Tuning a minibinder against a bacterial HEPN domain-containing protein

The surface we are looking at is a largely helical face of a bacterial HEPN domain-containing protein. Leucines and a tryptophan give it a greasy middle, bordered by basic side chains and a small acidic patch. An 80-residue minibinder covered it with two helices.

Here is the target: MMITSHRDKIARLNSLRARLDPLEDFELWFWSTMTAGTNAVNAALHHAGLTKEESAFPSQPGVYSVATGDSGNAFRSELRALGDVLHVGRPPVPGTIPPDIAEMMTVMEIIEHYRDPCTRGDMAIDRQTVSACDKAYLRCAALLETRLGGARA

And here is the starting binder: MRRLTPEELARRLMRYVESMASSNPELGVPLVEDMVEILMEFADELDEEEKEKMAKQILKQARKWPGVDAEGLYRRFMAR

Here is the predicted structure of the unmutated complex.
Amino acid sequence: MMITSHRDKIARLNSLRARLDPLEDFELWFWSTMTAGTNAVNAALHHAGLTKEESAFPSQPGVYSVATGDSGNAFRSELRALGDVLHVGRPPVPGTIPPDIAEMMTVMEIIEHYRDPCTRGDMAIDRQTVSACDKAYLRCAALLETRLGGARA
Amino acid sequence: MRRLTPEELARRLMRYVESMASSNPELGVPLVEDMVEILMEFADELDEEEKEKMAKQILKQARKWPGVDAEGLYRRFMAR
């Protein structure tokens, strides 16, 4: 997606997050927070020139529908290393990752660590879990705004 | 923490779309698409019957929004 489209989506997801009770609506709050952070990492990587703004079909966050070469009208889902990989940690990116983007990825890994225990397992959700995820996301979002508003490194 | 059924998750999320879009109607289409993307994260936890129920609720709710390709969103969700 275009950097401006990522920012617009982050703004919409932040509006949703503000309406959710993070304890009562944890699954929706968590995935909204994860998706917003994924969009922030992607926007930062596009800005740094490490990835290109995607011109393929509009897709779900992190997954692109791409035409299969020999199938004609068939499409496959493709996990893009930089648009959709934060479910499993740091995406494979060729080249040197700038320190601000490396920190964004590190804080998103904190959120990723809670995914399976809290959304698929039996780990109880409490304010410490919500606070850790929210703090990590807010740091990620702040790093993006610094990158987009400051001189290019 | 309370676990919602697939249909309840889809309905609750779409009610937030309606509330948010009432203040900014031009956001309705992108908000529906954003919310379906969030629901796709749950698809990996669902069996085929539950997935079909969520997809049908997505289709029902998305059809209320002019400019949303509701059938396209249904197909994308089911292909997950």

The binder's first helix laid L9, L13, Y16 and M20 across the region around target L16 and L28, while binder R12 paired with target D25. On the second helix, F42 rested against target E27, L28 and W31, and the acids D34, E37 and E45 met the target's basic K9, R12 and R120. Notice that each chain has an R12.

A script chose the mutations and applied them to the best design so far, which I'll call the parent. Every structure, and every gain, loss or tie, was a computational estimate rather than a measurement.

We begin with L9M, which likely lost to the parent on predicted binding. In the first helix, leucine had leaned on target L28, and the longer methionine reached target E27 as well. But the binder shifted, separating its L13 from target L16 and loosening its Y16 from target R19. That disturbance may have outweighed the new contacts.

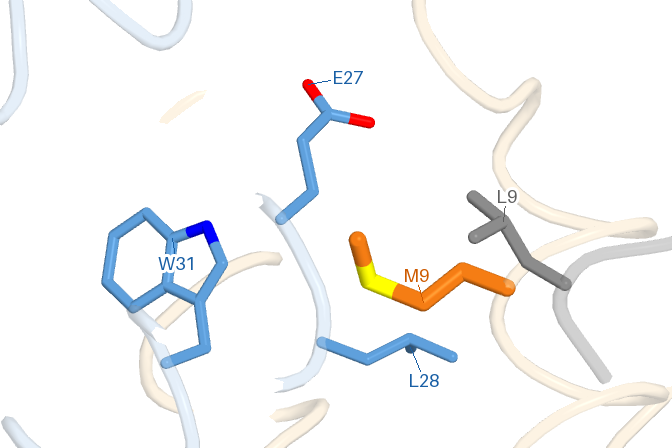
L9M is shown with the old side chain in gray, the new one in orange, and target E27, L28 and W31 in blue. Throughout, dashed lines are the polar contacts of just the one model drawn; the text follows the consensus of the predictions, so the two can differ.

Next came P30E, in the second helix, and this mutant was predicted to bind more weakly than the parent. Proline had lain against target R12. You might expect glutamate to form a salt bridge there, but it merely lay alongside too. The contacts left the loss unexplained.

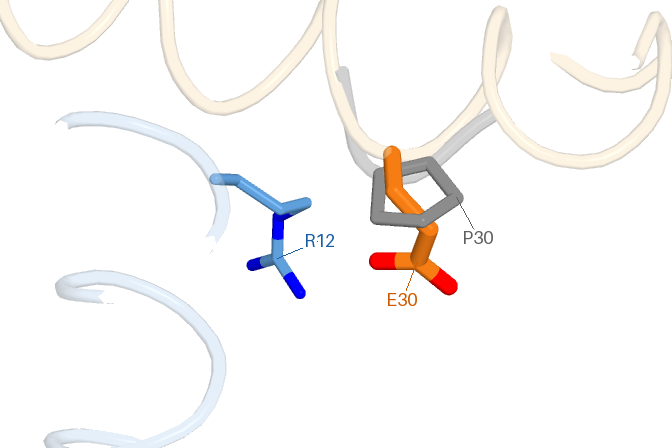
P30E is shown beside target R12.

Relative to the parent, M20D+F42V weakened the modelled association. Binder M20 had covered target S15, L16 and R19, and F42 had covered the patch around target W31. The mutant could not be placed reliably. A charge against leucine could be costly, as could a much smaller side chain at 42, but the two effects were inseparable.

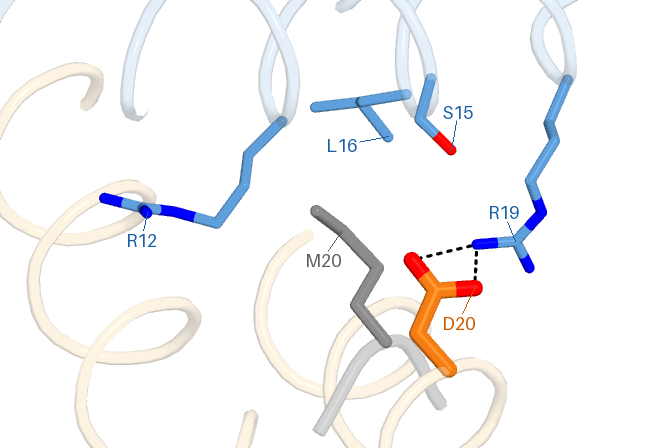
M20D is shown with target R12, S15, L16 and R19.

Putting R12V into the binder was expected to make binding far weaker. This first-helix arginine had offered its charge to target D25 and its long stem to target L28. No trustworthy pose emerged, but a short, neutral valine cannot make that salt bridge, which plausibly mattered.

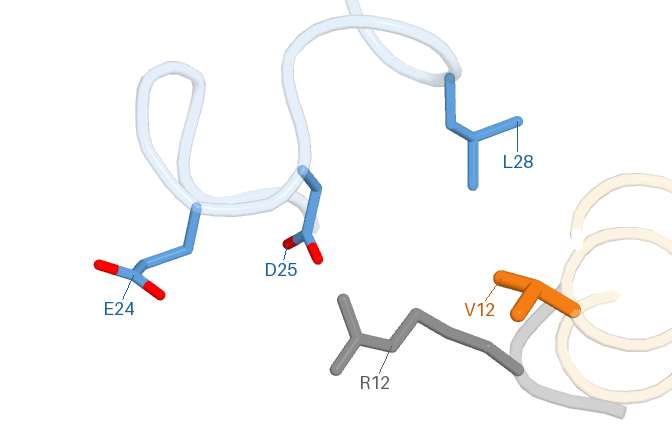
Binder R12V is shown with target E24, D25 and L28.

What S19W+P30D did to predicted binding was reduce it sharply. Binder S19 had hydrogen-bonded to target R19, and P30 had touched target R12. With the mutant's placement uncertain, I can't say whether the bulky ring, the acid or both were responsible.

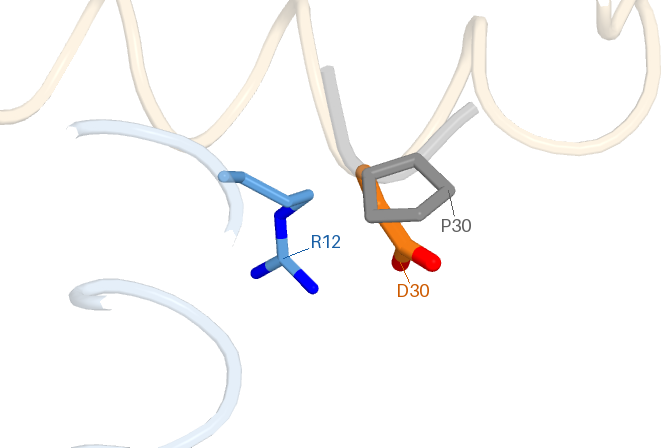
P30D is shown next to target R12.

Against the parent, S19E+F42I likely won on computed binding, and by a wide margin. Glutamate gave up serine's hydrogen bond and only grazed target R19, although their charges were complementary. Isoleucine stayed against target E27 and W31, and nearby binder E45 gained a hydrogen bond to target T119, while binder D34 lost its salt bridge to target K9. Perhaps a compact side chain seated the second helix better, but neither mutation was tested alone. This mutant became the parent.

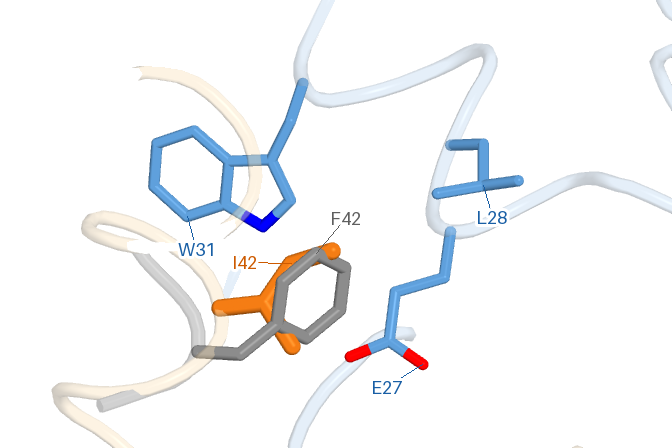
F42I is shown with target E27, L28 and W31.

Then came Y16V, and this binder was predicted to hold more strongly than its parent. In the first helix, tyrosine had touched target L16, R19 and L20 and hydrogen-bonded to target D25. Valine kept only the first two. However, binder R12 now hydrogen-bonded to the backbone of target R19, binder L27 reached target R12, and binder I38 reached target W31. Removing the ring may have let its neighbours settle in.

Y16V was carried forward. In this new parent's model, binder E19 formed a salt bridge with target R19, and binder I42 also touched target L28.

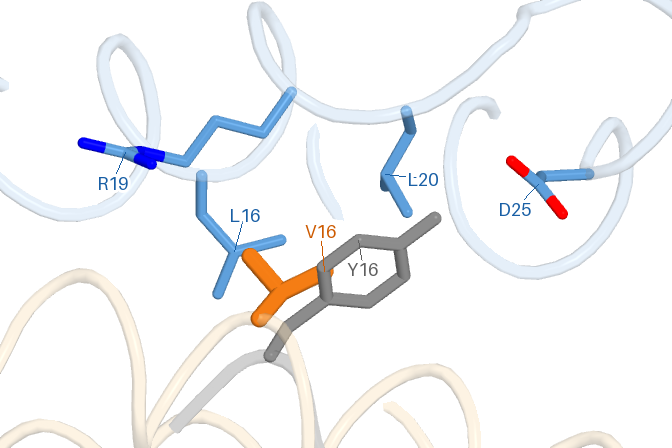
Y16V is shown among target L16, R19, L20 and D25.

Compared with that parent, P30G+E45D weakened the predicted association. Aspartate preserved the second helix's salt bridge to target R120, but glycine scarcely reached target R12, and binder I42 came off target L28. Glycine's flexibility or the acid's shorter reach could each have contributed.

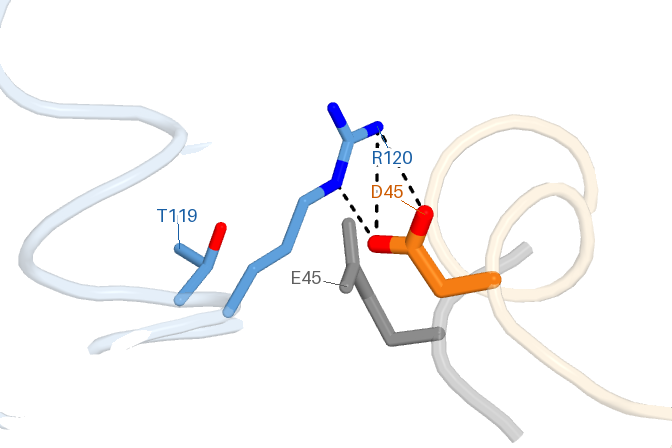
E45D is shown with target T119 and R120.

Introducing I42Y was expected to make binding much weaker. Tyrosine retained target E27 and W31 but lost target L28. Since phenylalanine had also been replaced here in the large earlier gain, I suspect this site accommodated an aromatic ring poorly.

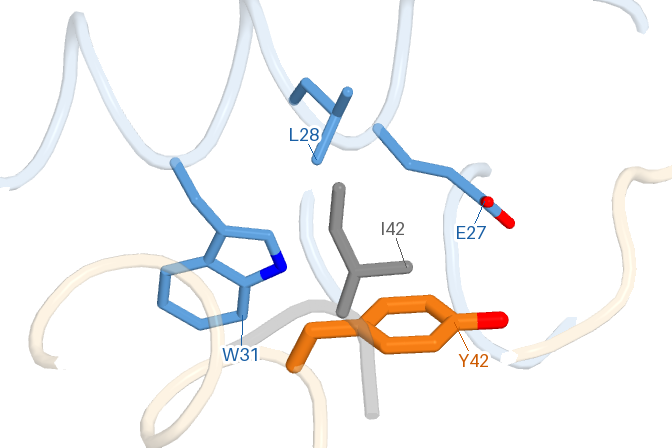
I42Y is shown against target E27, L28 and W31.

What V16A did to computed binding was essentially nothing. Alanine only brushed target L16 and R19, where valine had sat snugly. That suggested the benefit at binder position 16 had come more from removing tyrosine than from valine's own contacts. The parent kept valine.

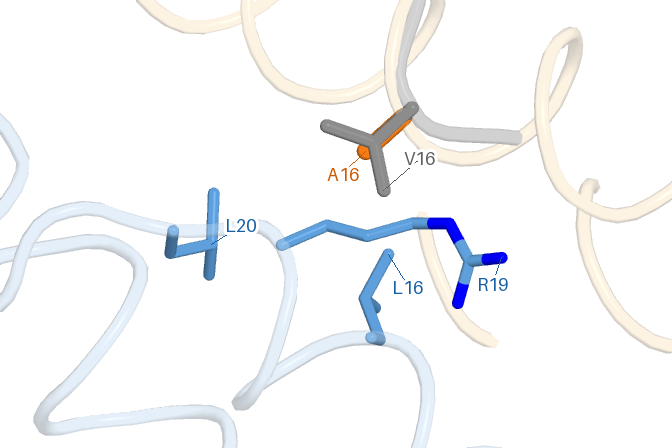
V16A is shown with target L16, R19 and L20.

R3M likely tied with the parent on predicted binding. In the binder's opening loop, arginine had no lasting partner in this parent, and methionine only skimmed target E27. The salt bridge from binder E19 to target R19 disappeared too, hinting that it was dispensable.

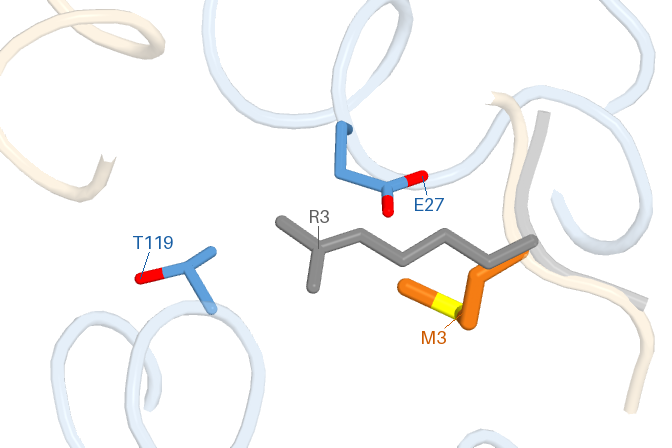
R3M is shown near target E27 and T119.

The next mutant, L9Q+S23L, bound about as strongly as the parent in the calculations. Both positions lay in the first helix. Glutamine kept leucine's contact with target L28 and added a hydrogen bond to target E27, while the new leucine, replacing an unengaged serine, hardly met target R19. An exposed hydrogen bond competes with water, which may be why nothing was gained.

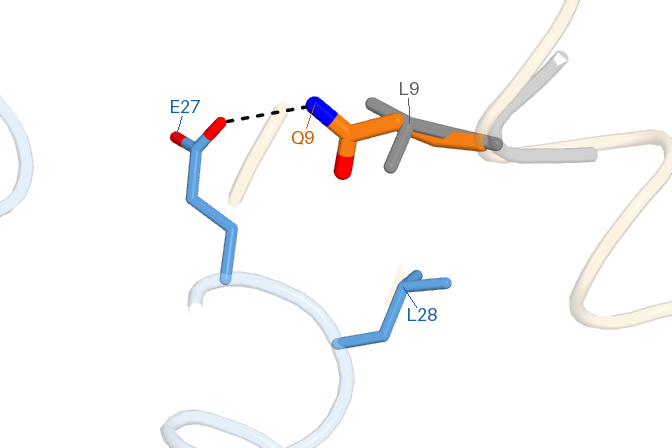
L9Q is shown beside target E27 and L28.

Relative to the parent, binder R12Y weakened the computed association. Tyrosine still touched target D25 and L28, but a hydrogen bond replaced the salt bridge, the link to the backbone of target R19 vanished, and the binder moved. As with valine, losing the positive charge was a plausible cause.

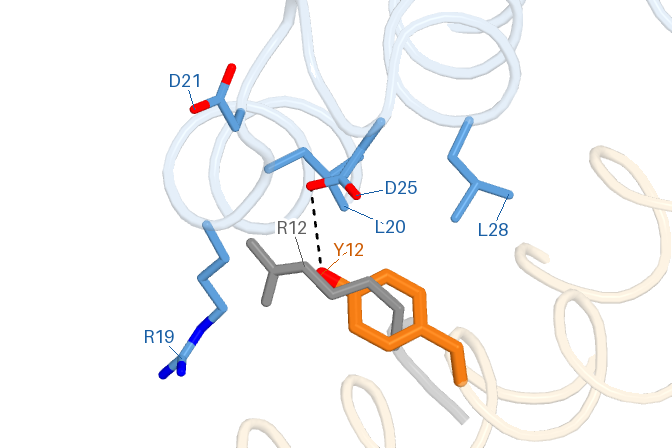
Binder R12Y is shown with target R19, D25 and L28.

Adding V16Q+I42L was predicted to loosen binding. Glutamine stayed on target L16 and hydrogen-bonded to target R19, though binder R12 lost its own bond to that residue. Leucine held target E27 and W31 but missed target L28. Either a longer, polar residue at 16 or different branching at 42 might have spoiled the fit.

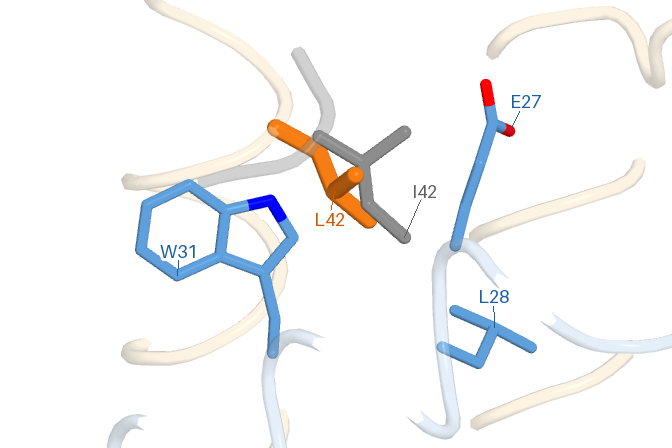
I42L is shown with target E27, L28 and W31.

The effect of M20S+D34K on modelled binding was to cut it severely. Binder M20 had spanned target S15, L16 and R19, while binder D34 had touched target K9 and L13 and paired with target R12. There was no dependable pose to inspect. Presumably serine sacrificed hydrophobic coverage, lysine faced repulsion from basic neighbours, or both.

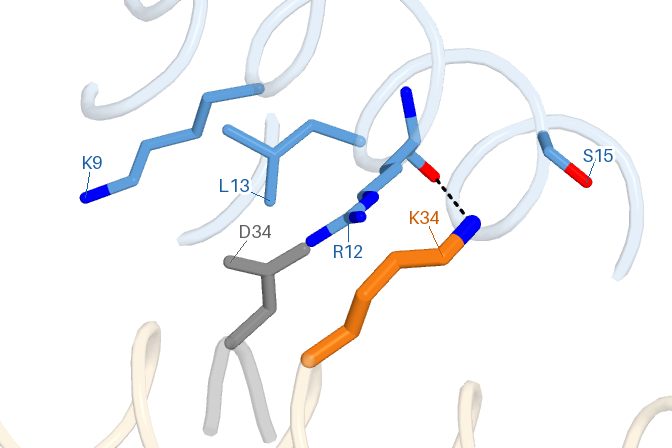
D34K is shown among target K9, R12, L13 and S15.

Against the parent, T5S was a likely draw on predicted binding. Neither threonine nor serine engaged the target consistently from this loop position, so there was probably little at stake.

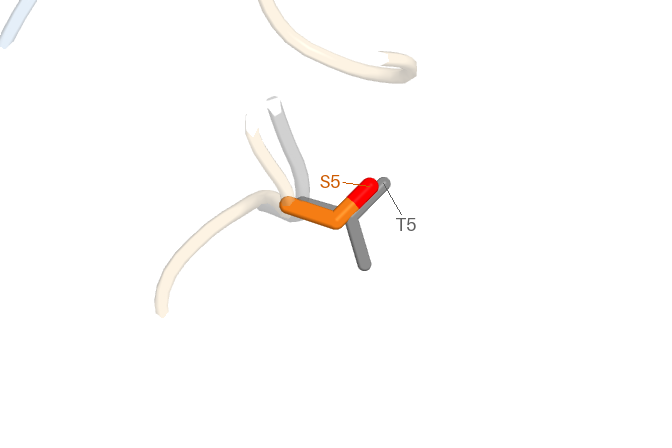
T5S is shown with no target residue close enough to draw.

With M1Q+R12K, the binder was computed to hold about as well as the parent. Its first residue remained unengaged. Lysine preserved the salt bridge to target D25 and the contact with target L28, though not arginine's hydrogen bond to the backbone of target R19.

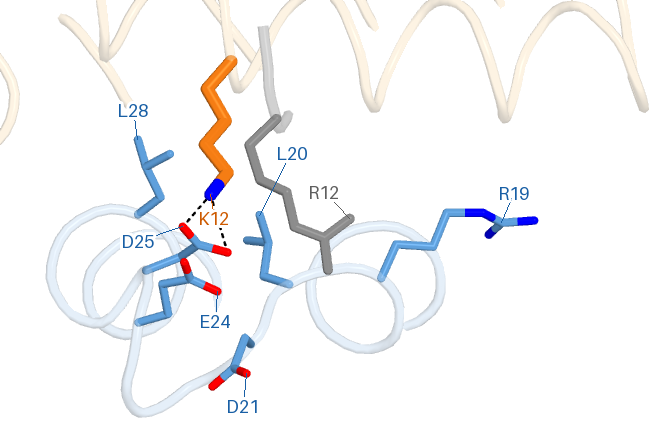
Binder R12K is shown with target R19, E24, D25 and L28.

On its own, binder R12K left the predicted association essentially unaltered. Lysine again held target D25 and L28 without the backbone hydrogen bond. Set beside valine and tyrosine, this suggested that a long, positively charged side chain mattered more than that extra bond. The parent stayed as it was.

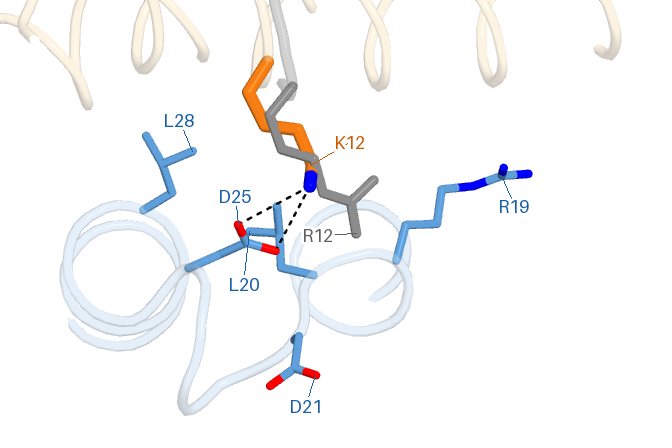
Binder R12K is shown near target R19, D25 and L28.

The best design overall was therefore Y16V+S19E+F42I, with a confidently modelled interface and far better predicted binding than the start.

Here is its sequence: MRRLTPEELARRLMRVVEEMASSNPELGVPLVEDMVEILMEIADELDEEEKEKMAKQILKQARKWPGVDAEGLYRRFMAR

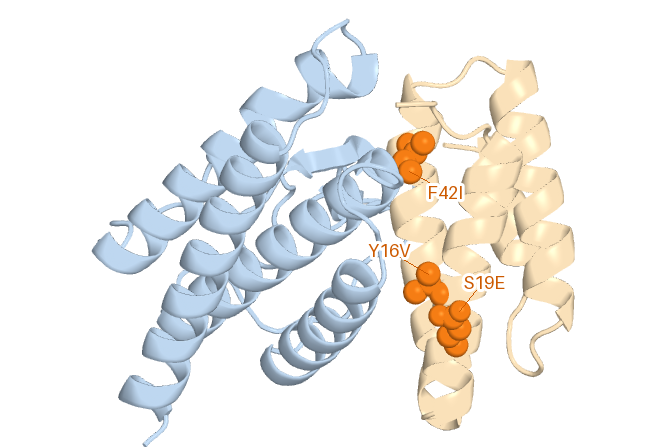
The whole final complex is shown with the target in pale blue, the binder in pale orange, and side chains that differ from the start as orange spheres.

So what did this target want? The predictions favored a hydrophobic middle, with binder L9, L13, V16, M20, I38 and I42 covering target L16, L28 and W31. They favored a small side chain at 16, valine or alanine, and isoleucine over tyrosine at 42. Position 9 did better with leucine than methionine, and tolerated glutamine in a double mutant.

Around that middle, they favored complementary charges, most clearly arginine or lysine at binder position 12, facing target D25. Binder acids at 19, 34, 37 and 45 met target R19, R12, K9 and R120, respectively, although no mutant isolated their individual worth.

The predictions argued against aromatic rings at 16 and 42, a neutral residue at 12, and replacing binder P30, since every mutant that did so lost ground. Less certainly, because the evidence came from paired mutations, they also discouraged a small polar residue at 20 and a positive charge at 34.